# A helical minibinder against a Methanobrevibacter MarR regulator

The starting design was a 79-residue minibinder that laid its first two helices, and the loop joining them, against a MarR-family transcriptional regulator from Methanobrevibacter. Nothing here was measured experimentally; the structures and binding effects are all computational predictions.

Target sequence: MVKMGVGEEKDIFDEMSLILLMYNISQNGIKFARLKSKELTNIRECYYLLKIYYSERELSQEDICDIFCQSKGTVAKTLRKLEDKGYIERIINKDNRRKYILKLTKKGDELIPVLKREADHWHNAVGLAEVSEETMDVIRTVARKSYNLVNE

Starting binder sequence: GREEQARRLAESLKEYLTEFLAEAEELGDVDPNELTYAAINTAESLGILKKVLPAEDYERRRAEILDLLGRIAAIHAAQ

Helix 1 began beside target residues Lys10 to Met16, crossed the target helix bearing Tyr23 and Gln27, and presented a run of glutamates to the target's Lys31, Arg34, Arg44 and Lys81. The loop met target Gln70 and Ser71. Helix 2 then ran back over target Tyr23 and Leu20 toward Ile12. Each variant was made from, and compared with, the parent sequence, meaning the best design up to that point.

## Along helix 1

L27V had no appreciable effect on predicted binding. Binder Leu27, at the end of helix 1, had only grazed target Lys77, whereas valine rested against it and added a backbone hydrogen bond. The closer contact brought no evident benefit, and leucine stayed.

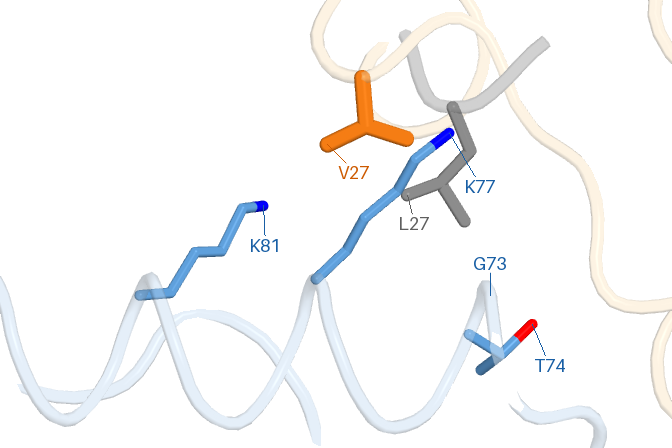
L27V, with the old side chain in gray, the new one in orange, and target Gly73, Thr74, Lys77 and Lys81 in blue. Throughout, dashed lines are the polar contacts of just the one model drawn; the text follows the consensus of the predictions, so the two can differ.

E19Q kept the computed affinity about where it was. The salt bridge from binder Glu19 to target Arg34 gave way to a glancing contact, suggesting that this ion pair contributed little on balance. The substitution was not kept.

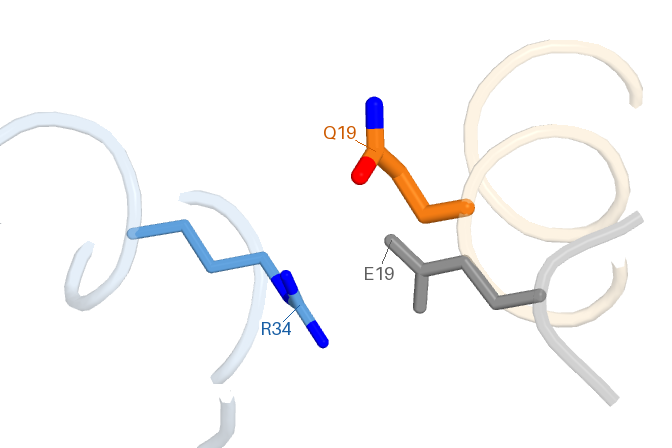
E19Q beside target Arg34.

With L13V, binding to the target rose in the model. Binder Leu13 had just brushed target Tyr23, and valine made no persistent target contact, although binder Leu27 gained a backbone hydrogen bond to target Lys77. The local contacts did not explain the gain. This variant became the parent sequence.

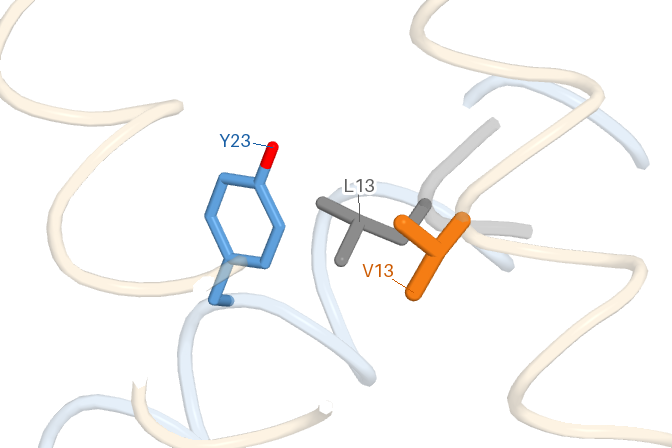
L13V beside target Tyr23.

## The face of helix 2

Under N33S and E44I together, predicted affinity moved sharply downward. Binder Asn33 had hydrogen-bonded to the backbone of target Cys69, while binder Glu44 had bonded to target Ser17 and lain against Leu20. The variant could not be placed reliably on the target, so there were no new contacts to read. Losing polar anchors at separate points on helix 2 was a plausible cause, but neither substitution could be singled out, and both were dropped.

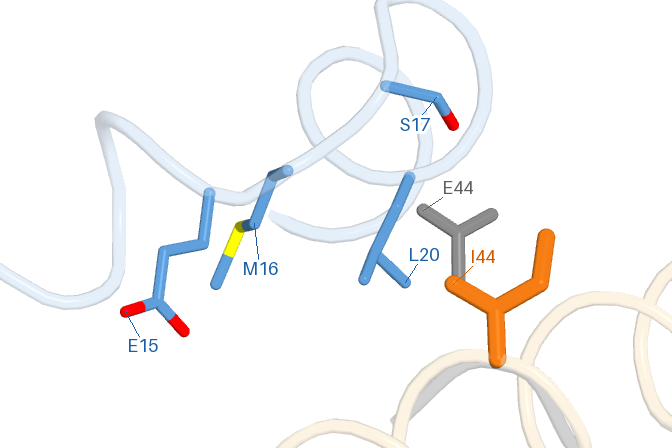
E44I with target Glu15, Met16, Ser17 and Leu20.

The variant carrying L27D and N41F was predicted to perform worse than the parent sequence. On helix 2, Phe41 touched target Leu20 and Tyr23, as asparagine had. Binder Asp27 formed a salt bridge with target Lys77 but lacked the earlier backbone hydrogen bond, and neighbouring binder Glu26 lost its bridge to target Lys81. Either site could have been responsible, and neither change was kept.

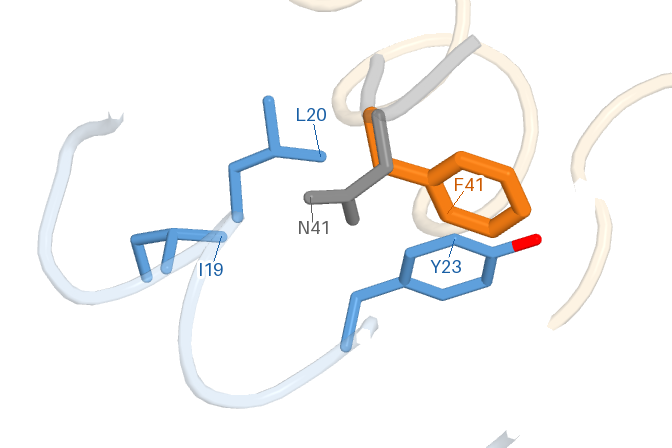
N41F with target Ile19, Leu20 and Tyr23.

## The start of helix 1 and the connecting loop

Q5K with D31T weakened predicted binding. Binder Gln5 had hydrogen-bonded to target Asp11 and the backbone of Ile12, and lysine replaced those bonds with a salt bridge to Asp11. In the binder's loop, Thr31 stayed against target Gln70 but lost the aspartate's bond to the backbone of target Ser71. Both substitutions thus gave up bonds to the target's main chain, which the new charge pair apparently could not repay. The pair was discarded.

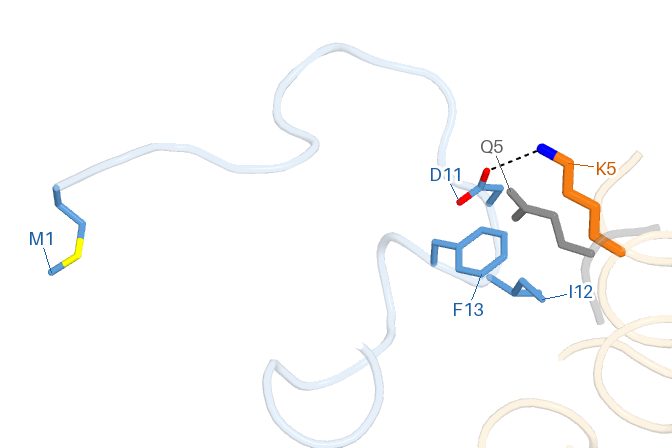
Q5K with target Asp11, Ile12 and Phe13.

D31E left the modelled affinity essentially unchanged. The longer acid preserved the contacts with target Gln70 and the Ser71 backbone, and added hydrogen bonds to target Ser71 and Thr74. Those may have been offset by the cost of ordering a more flexible side chain. The parent sequence retained aspartate.

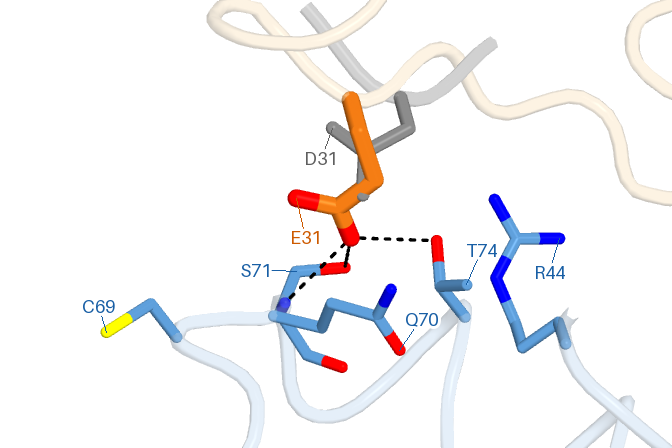
D31E with target Gln70, Ser71 and Thr74.

## Around target Tyr23 and Arg44

With N41V, modelled binding rose. Binder Asn41 had touched target Leu20 and Tyr23, whereas valine touched only Tyr23. Around that ring, binder Ser12 gained hydrogen bonds and Val13 came into contact, while Tyr37 drew away. Binder Glu15 also lost its bridge to target Lys31, and binder Glu44 its bond to the target Ser17 backbone. A compact nonpolar side chain may have let the target tyrosine settle against helix 1. N41V joined L13V in the parent sequence.

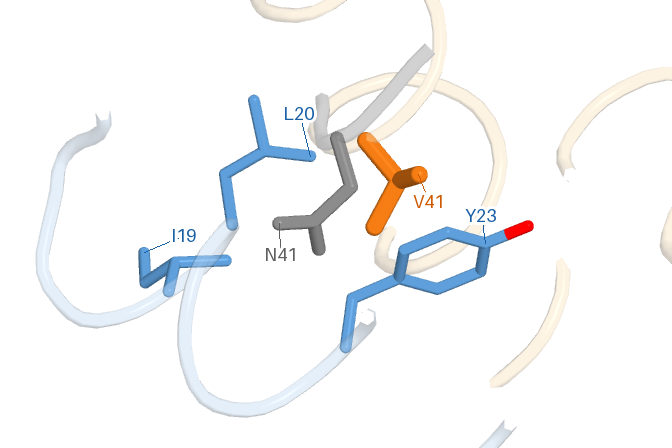
N41V with target Ile19, Leu20 and Tyr23.

Under E23D, the computed affinity hardly moved. The shorter acid on helix 1 kept the salt bridge to target Arg44 but gave up the hydrogen bond to target Asn42, which therefore seemed dispensable. Glutamate was retained.

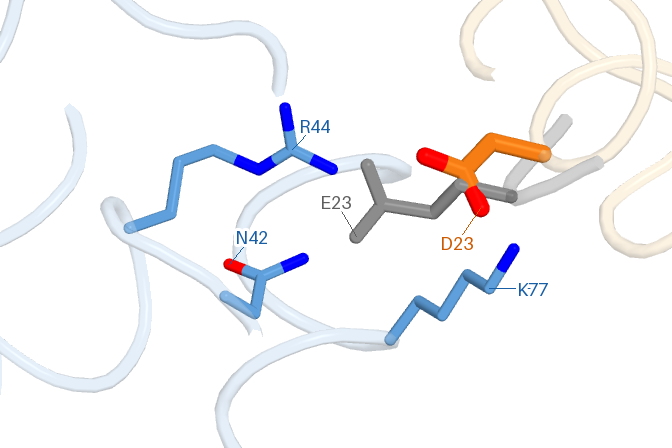
E23D with target Asn42, Arg44 and Lys77.

The S12T variant fell below the parent sequence in predicted binding and was set aside. Binder Ser12 had made side-chain and backbone hydrogen bonds with target Tyr23, while threonine merely leaned on target Tyr23 and Gln27. The added methyl group probably disturbed the geometry those bonds needed.

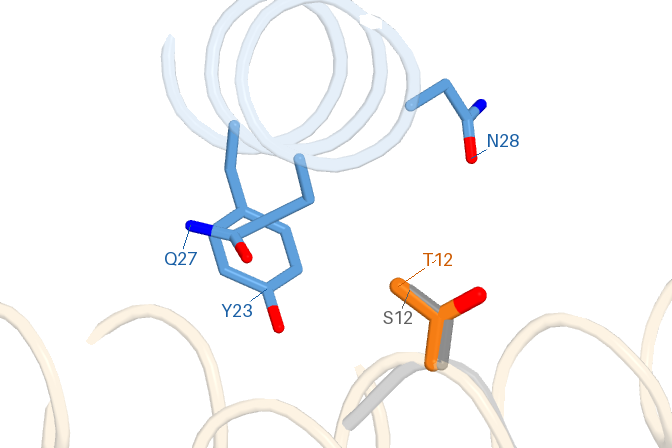
S12T with target Tyr23, Gln27 and Asn28.

Y16R combined with N33D greatly weakened predicted binding. Binder Arg16 lay against target Tyr23 and Gln27, as the tyrosine had, and added a hydrogen bond to target Asn24, but binder Ser12 and Val13 lost their hold on Tyr23. On helix 2, Asp33 made no lasting target contact. Unlike asparagine, aspartate cannot donate a side-chain hydrogen bond, which may explain the lost link to the target Cys69 backbone. The damage could not be apportioned, and both were dropped.

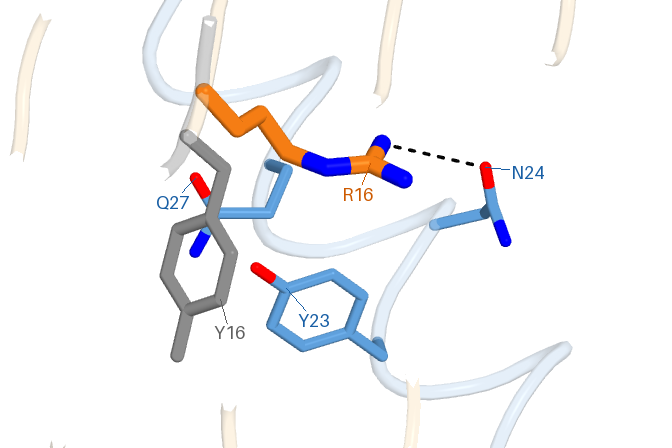
Y16R with target Tyr23, Asn24 and Gln27.

## The target's N-terminal region

Q5V lowered the expected affinity and was not kept. Valine preserved nonpolar contact with target Ile12 and Phe13, but could not reproduce the glutamine's hydrogen bonds to target Asp11 and the Ile12 backbone. Binder Leu9 also slipped off Ile12. Made alone, this substitution gave more direct evidence that the site suited a long side chain ending in an amide.

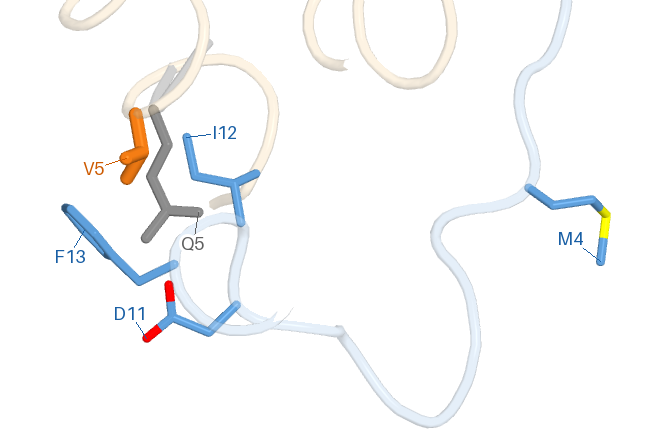
Q5V with target Asp11, Ile12 and Phe13.

With I40F, binding held steady in the model. Both side chains reached from helix 2 to target Ile19. Elsewhere some contacts returned, including binder Glu15 with target Lys31, while binder Ile48 left target Met16. The ring appeared to fit without adding anything, so isoleucine stayed.

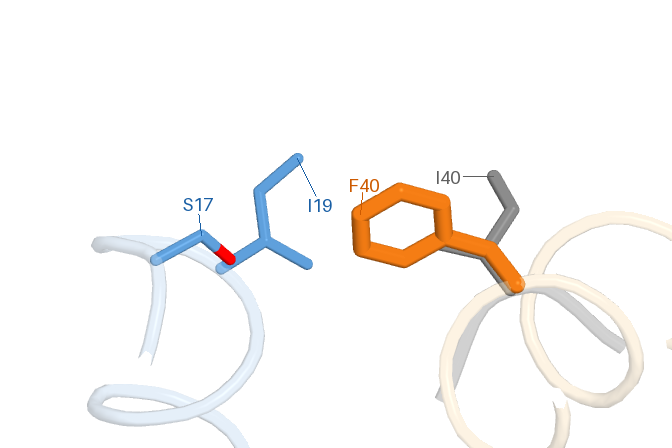
I40F with target Ser17 and Ile19.

## The loop against target Gln70 to Lys77

Under D29I and D31E together, predicted affinity moved strongly upward. Binder Asp29 had hydrogen-bonded to target Thr74 and paired with Lys77, whereas isoleucine lay against target Gly73 and Lys77. Binder Glu31 kept the bond to the target Ser71 backbone and added bonds to Ser71 and Thr74, while binder Asn33 let go of target Cys69.

Glycine leaves a helix surface open, and lysine has a long aliphatic stem, so isoleucine may have found a nonpolar seat while glutamate took over the bonding to target Thr74. D31E alone had been neutral in an earlier parent sequence, but D29I was never made alone, so the gain may have needed both. Both were carried forward.

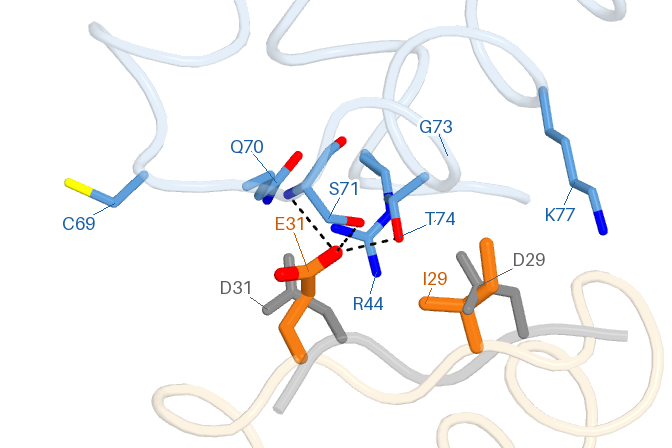
D29I and D31E with target Gln70, Ser71, Gly73, Thr74 and Lys77.

The variant with V13F and E31D performed far worse than the parent sequence in the predictions. Binder Phe13 still touched target Tyr23 but lost the valine's backbone hydrogen bond, and binder Ser12 lost its bonds to the same tyrosine. Binder Asp31 still bonded to target Thr74 and the Ser71 backbone, but gave up its other contacts with that serine. Crowding at the tyrosine, shorter reach in the loop, or both could have accounted for the loss. Neither change was kept.

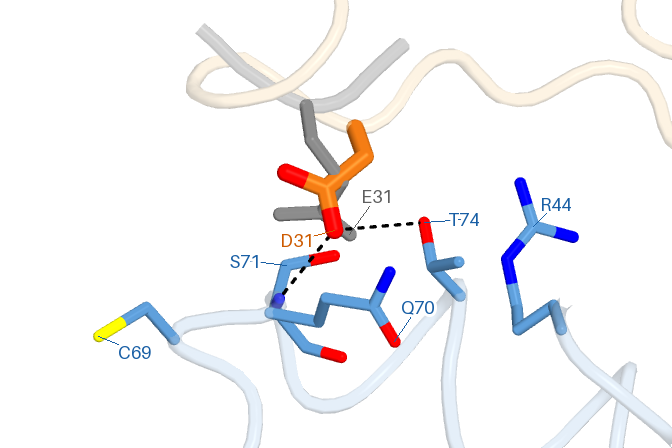
E31D with target Gln70, Ser71 and Thr74.

## Both helices against target Leu20 to Arg34

L9Q with V41I had no clear effect on predicted binding. Binder residue 9 left target Ile12 and Met16 to hydrogen-bond with target Asn24. Binder Ile41 kept the contact with target Tyr23 and extended to Leu20, and binder Glu44 drew closer to target Ser17 and Leu20. The substitutions may each have been neutral or may have cancelled, and the parent sequence stood.

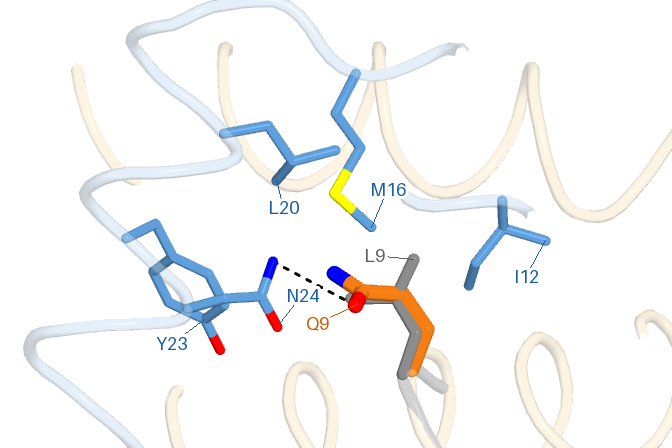
L9Q with target Ile12, Met16 and Asn24.

V13I kept the computed affinity level and was not adopted. Like valine, isoleucine sat against target Tyr23 and maintained the backbone hydrogen bond. Since valine had earlier outranked leucine, branching at the beta carbon may have mattered more here than one extra carbon.

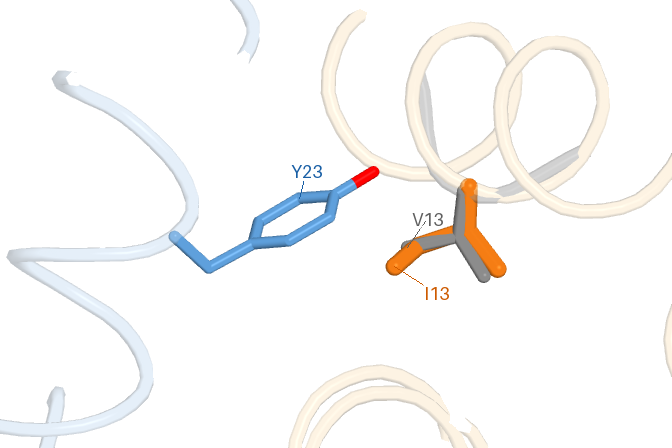
V13I beside target Tyr23.

With V41F, modelled binding dropped steeply. Where valine had touched only target Tyr23, the ring spread across target Leu20, Tyr23 and Gln27, and binder Ser12 and Val13 lost their hydrogen bonds to the tyrosine. Its bulk probably disrupted the fit against helix 1, consistent with the earlier paired variant containing N41F. Valine stayed.

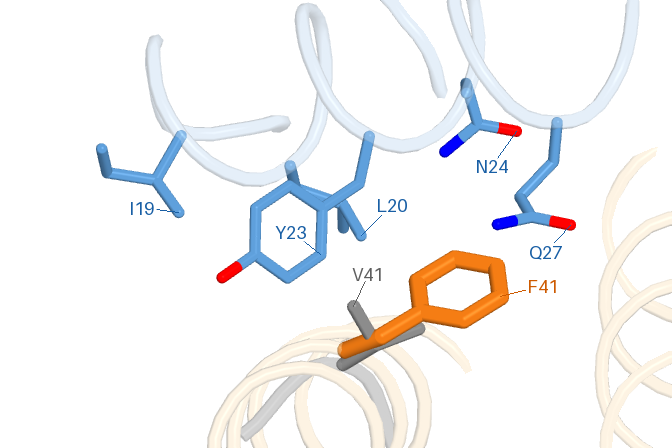
V41F with target Leu20, Tyr23 and Gln27.

Under Y16T and E19Q, the expected affinity fell a long way. Binder Thr16 hydrogen-bonded to target Tyr23 and Gln27 but no longer covered Gln27 as the aromatic ring had. Binder Gln19 lost the salt bridge to target Arg34, and binder Ile29 came away from target Lys77. Because E19Q alone had been neutral, albeit in the starting design, removal of the ring was the likelier cause. The pair was discarded.

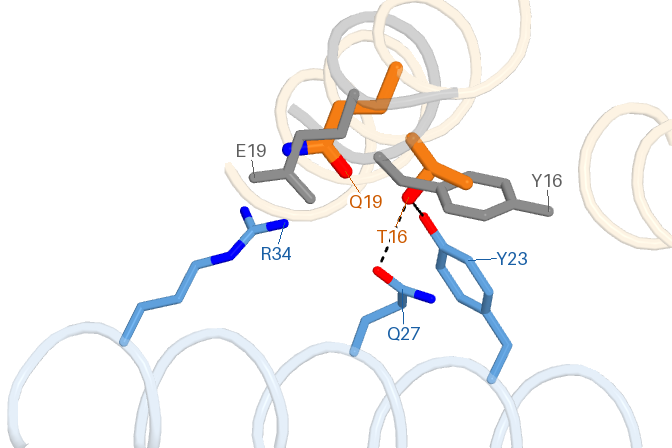
Y16T and E19Q with target Tyr23, Gln27 and Arg34.

## The whole interface

The best design carried L13V, D29I, D31E and N41V. It ranked far above the start in predicted binding, and its interface was modelled with confidence.

Final binder sequence: GREEQARRLAESVKEYLTEFLAEAEELGIVEPNELTYAAIVTAESLGILKKVLPAEDYERRRAEILDLLGRIAAIHAAQ

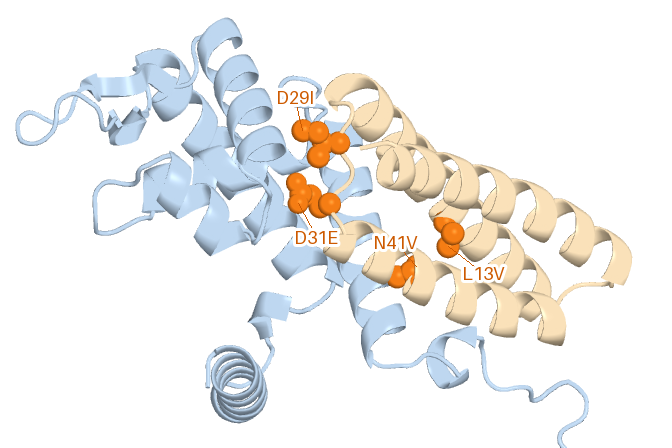
The final complex, with the target in pale blue, the binder in pale orange, and the side chains changed by L13V, D29I, D31E and N41V as orange spheres.

The predictions favored a close but uncrowded fit around target Tyr23. On the binder, that meant a hydrogen-bonding serine at 12, tyrosine at 16, and compact beta-branched side chains at 13 and 41. In the loop, they favored nonpolar Ile29 against target Gly73 and Lys77, together with Glu31, long enough to bond with both target Ser71 and Thr74. At the opposite end, they favored binder Gln5, whose amide reached the target Ile12 backbone.

Acids along helix 1 complemented the target's basic residues, though binder position 19 tolerated glutamine and 23 tolerated aspartate. Binder Asn33 and Glu44 were changed only in pairs that fared badly, so keeping them was the cautious reading. The predictions argued against phenylalanine at binder position 41 and possibly 13, threonine at 12, valine at 5 and, less directly, giving up the ring at 16. Extra contacts alone were a poor guide to predicted affinity, especially when they came at the expense of the hydrogen bonds to target Tyr23.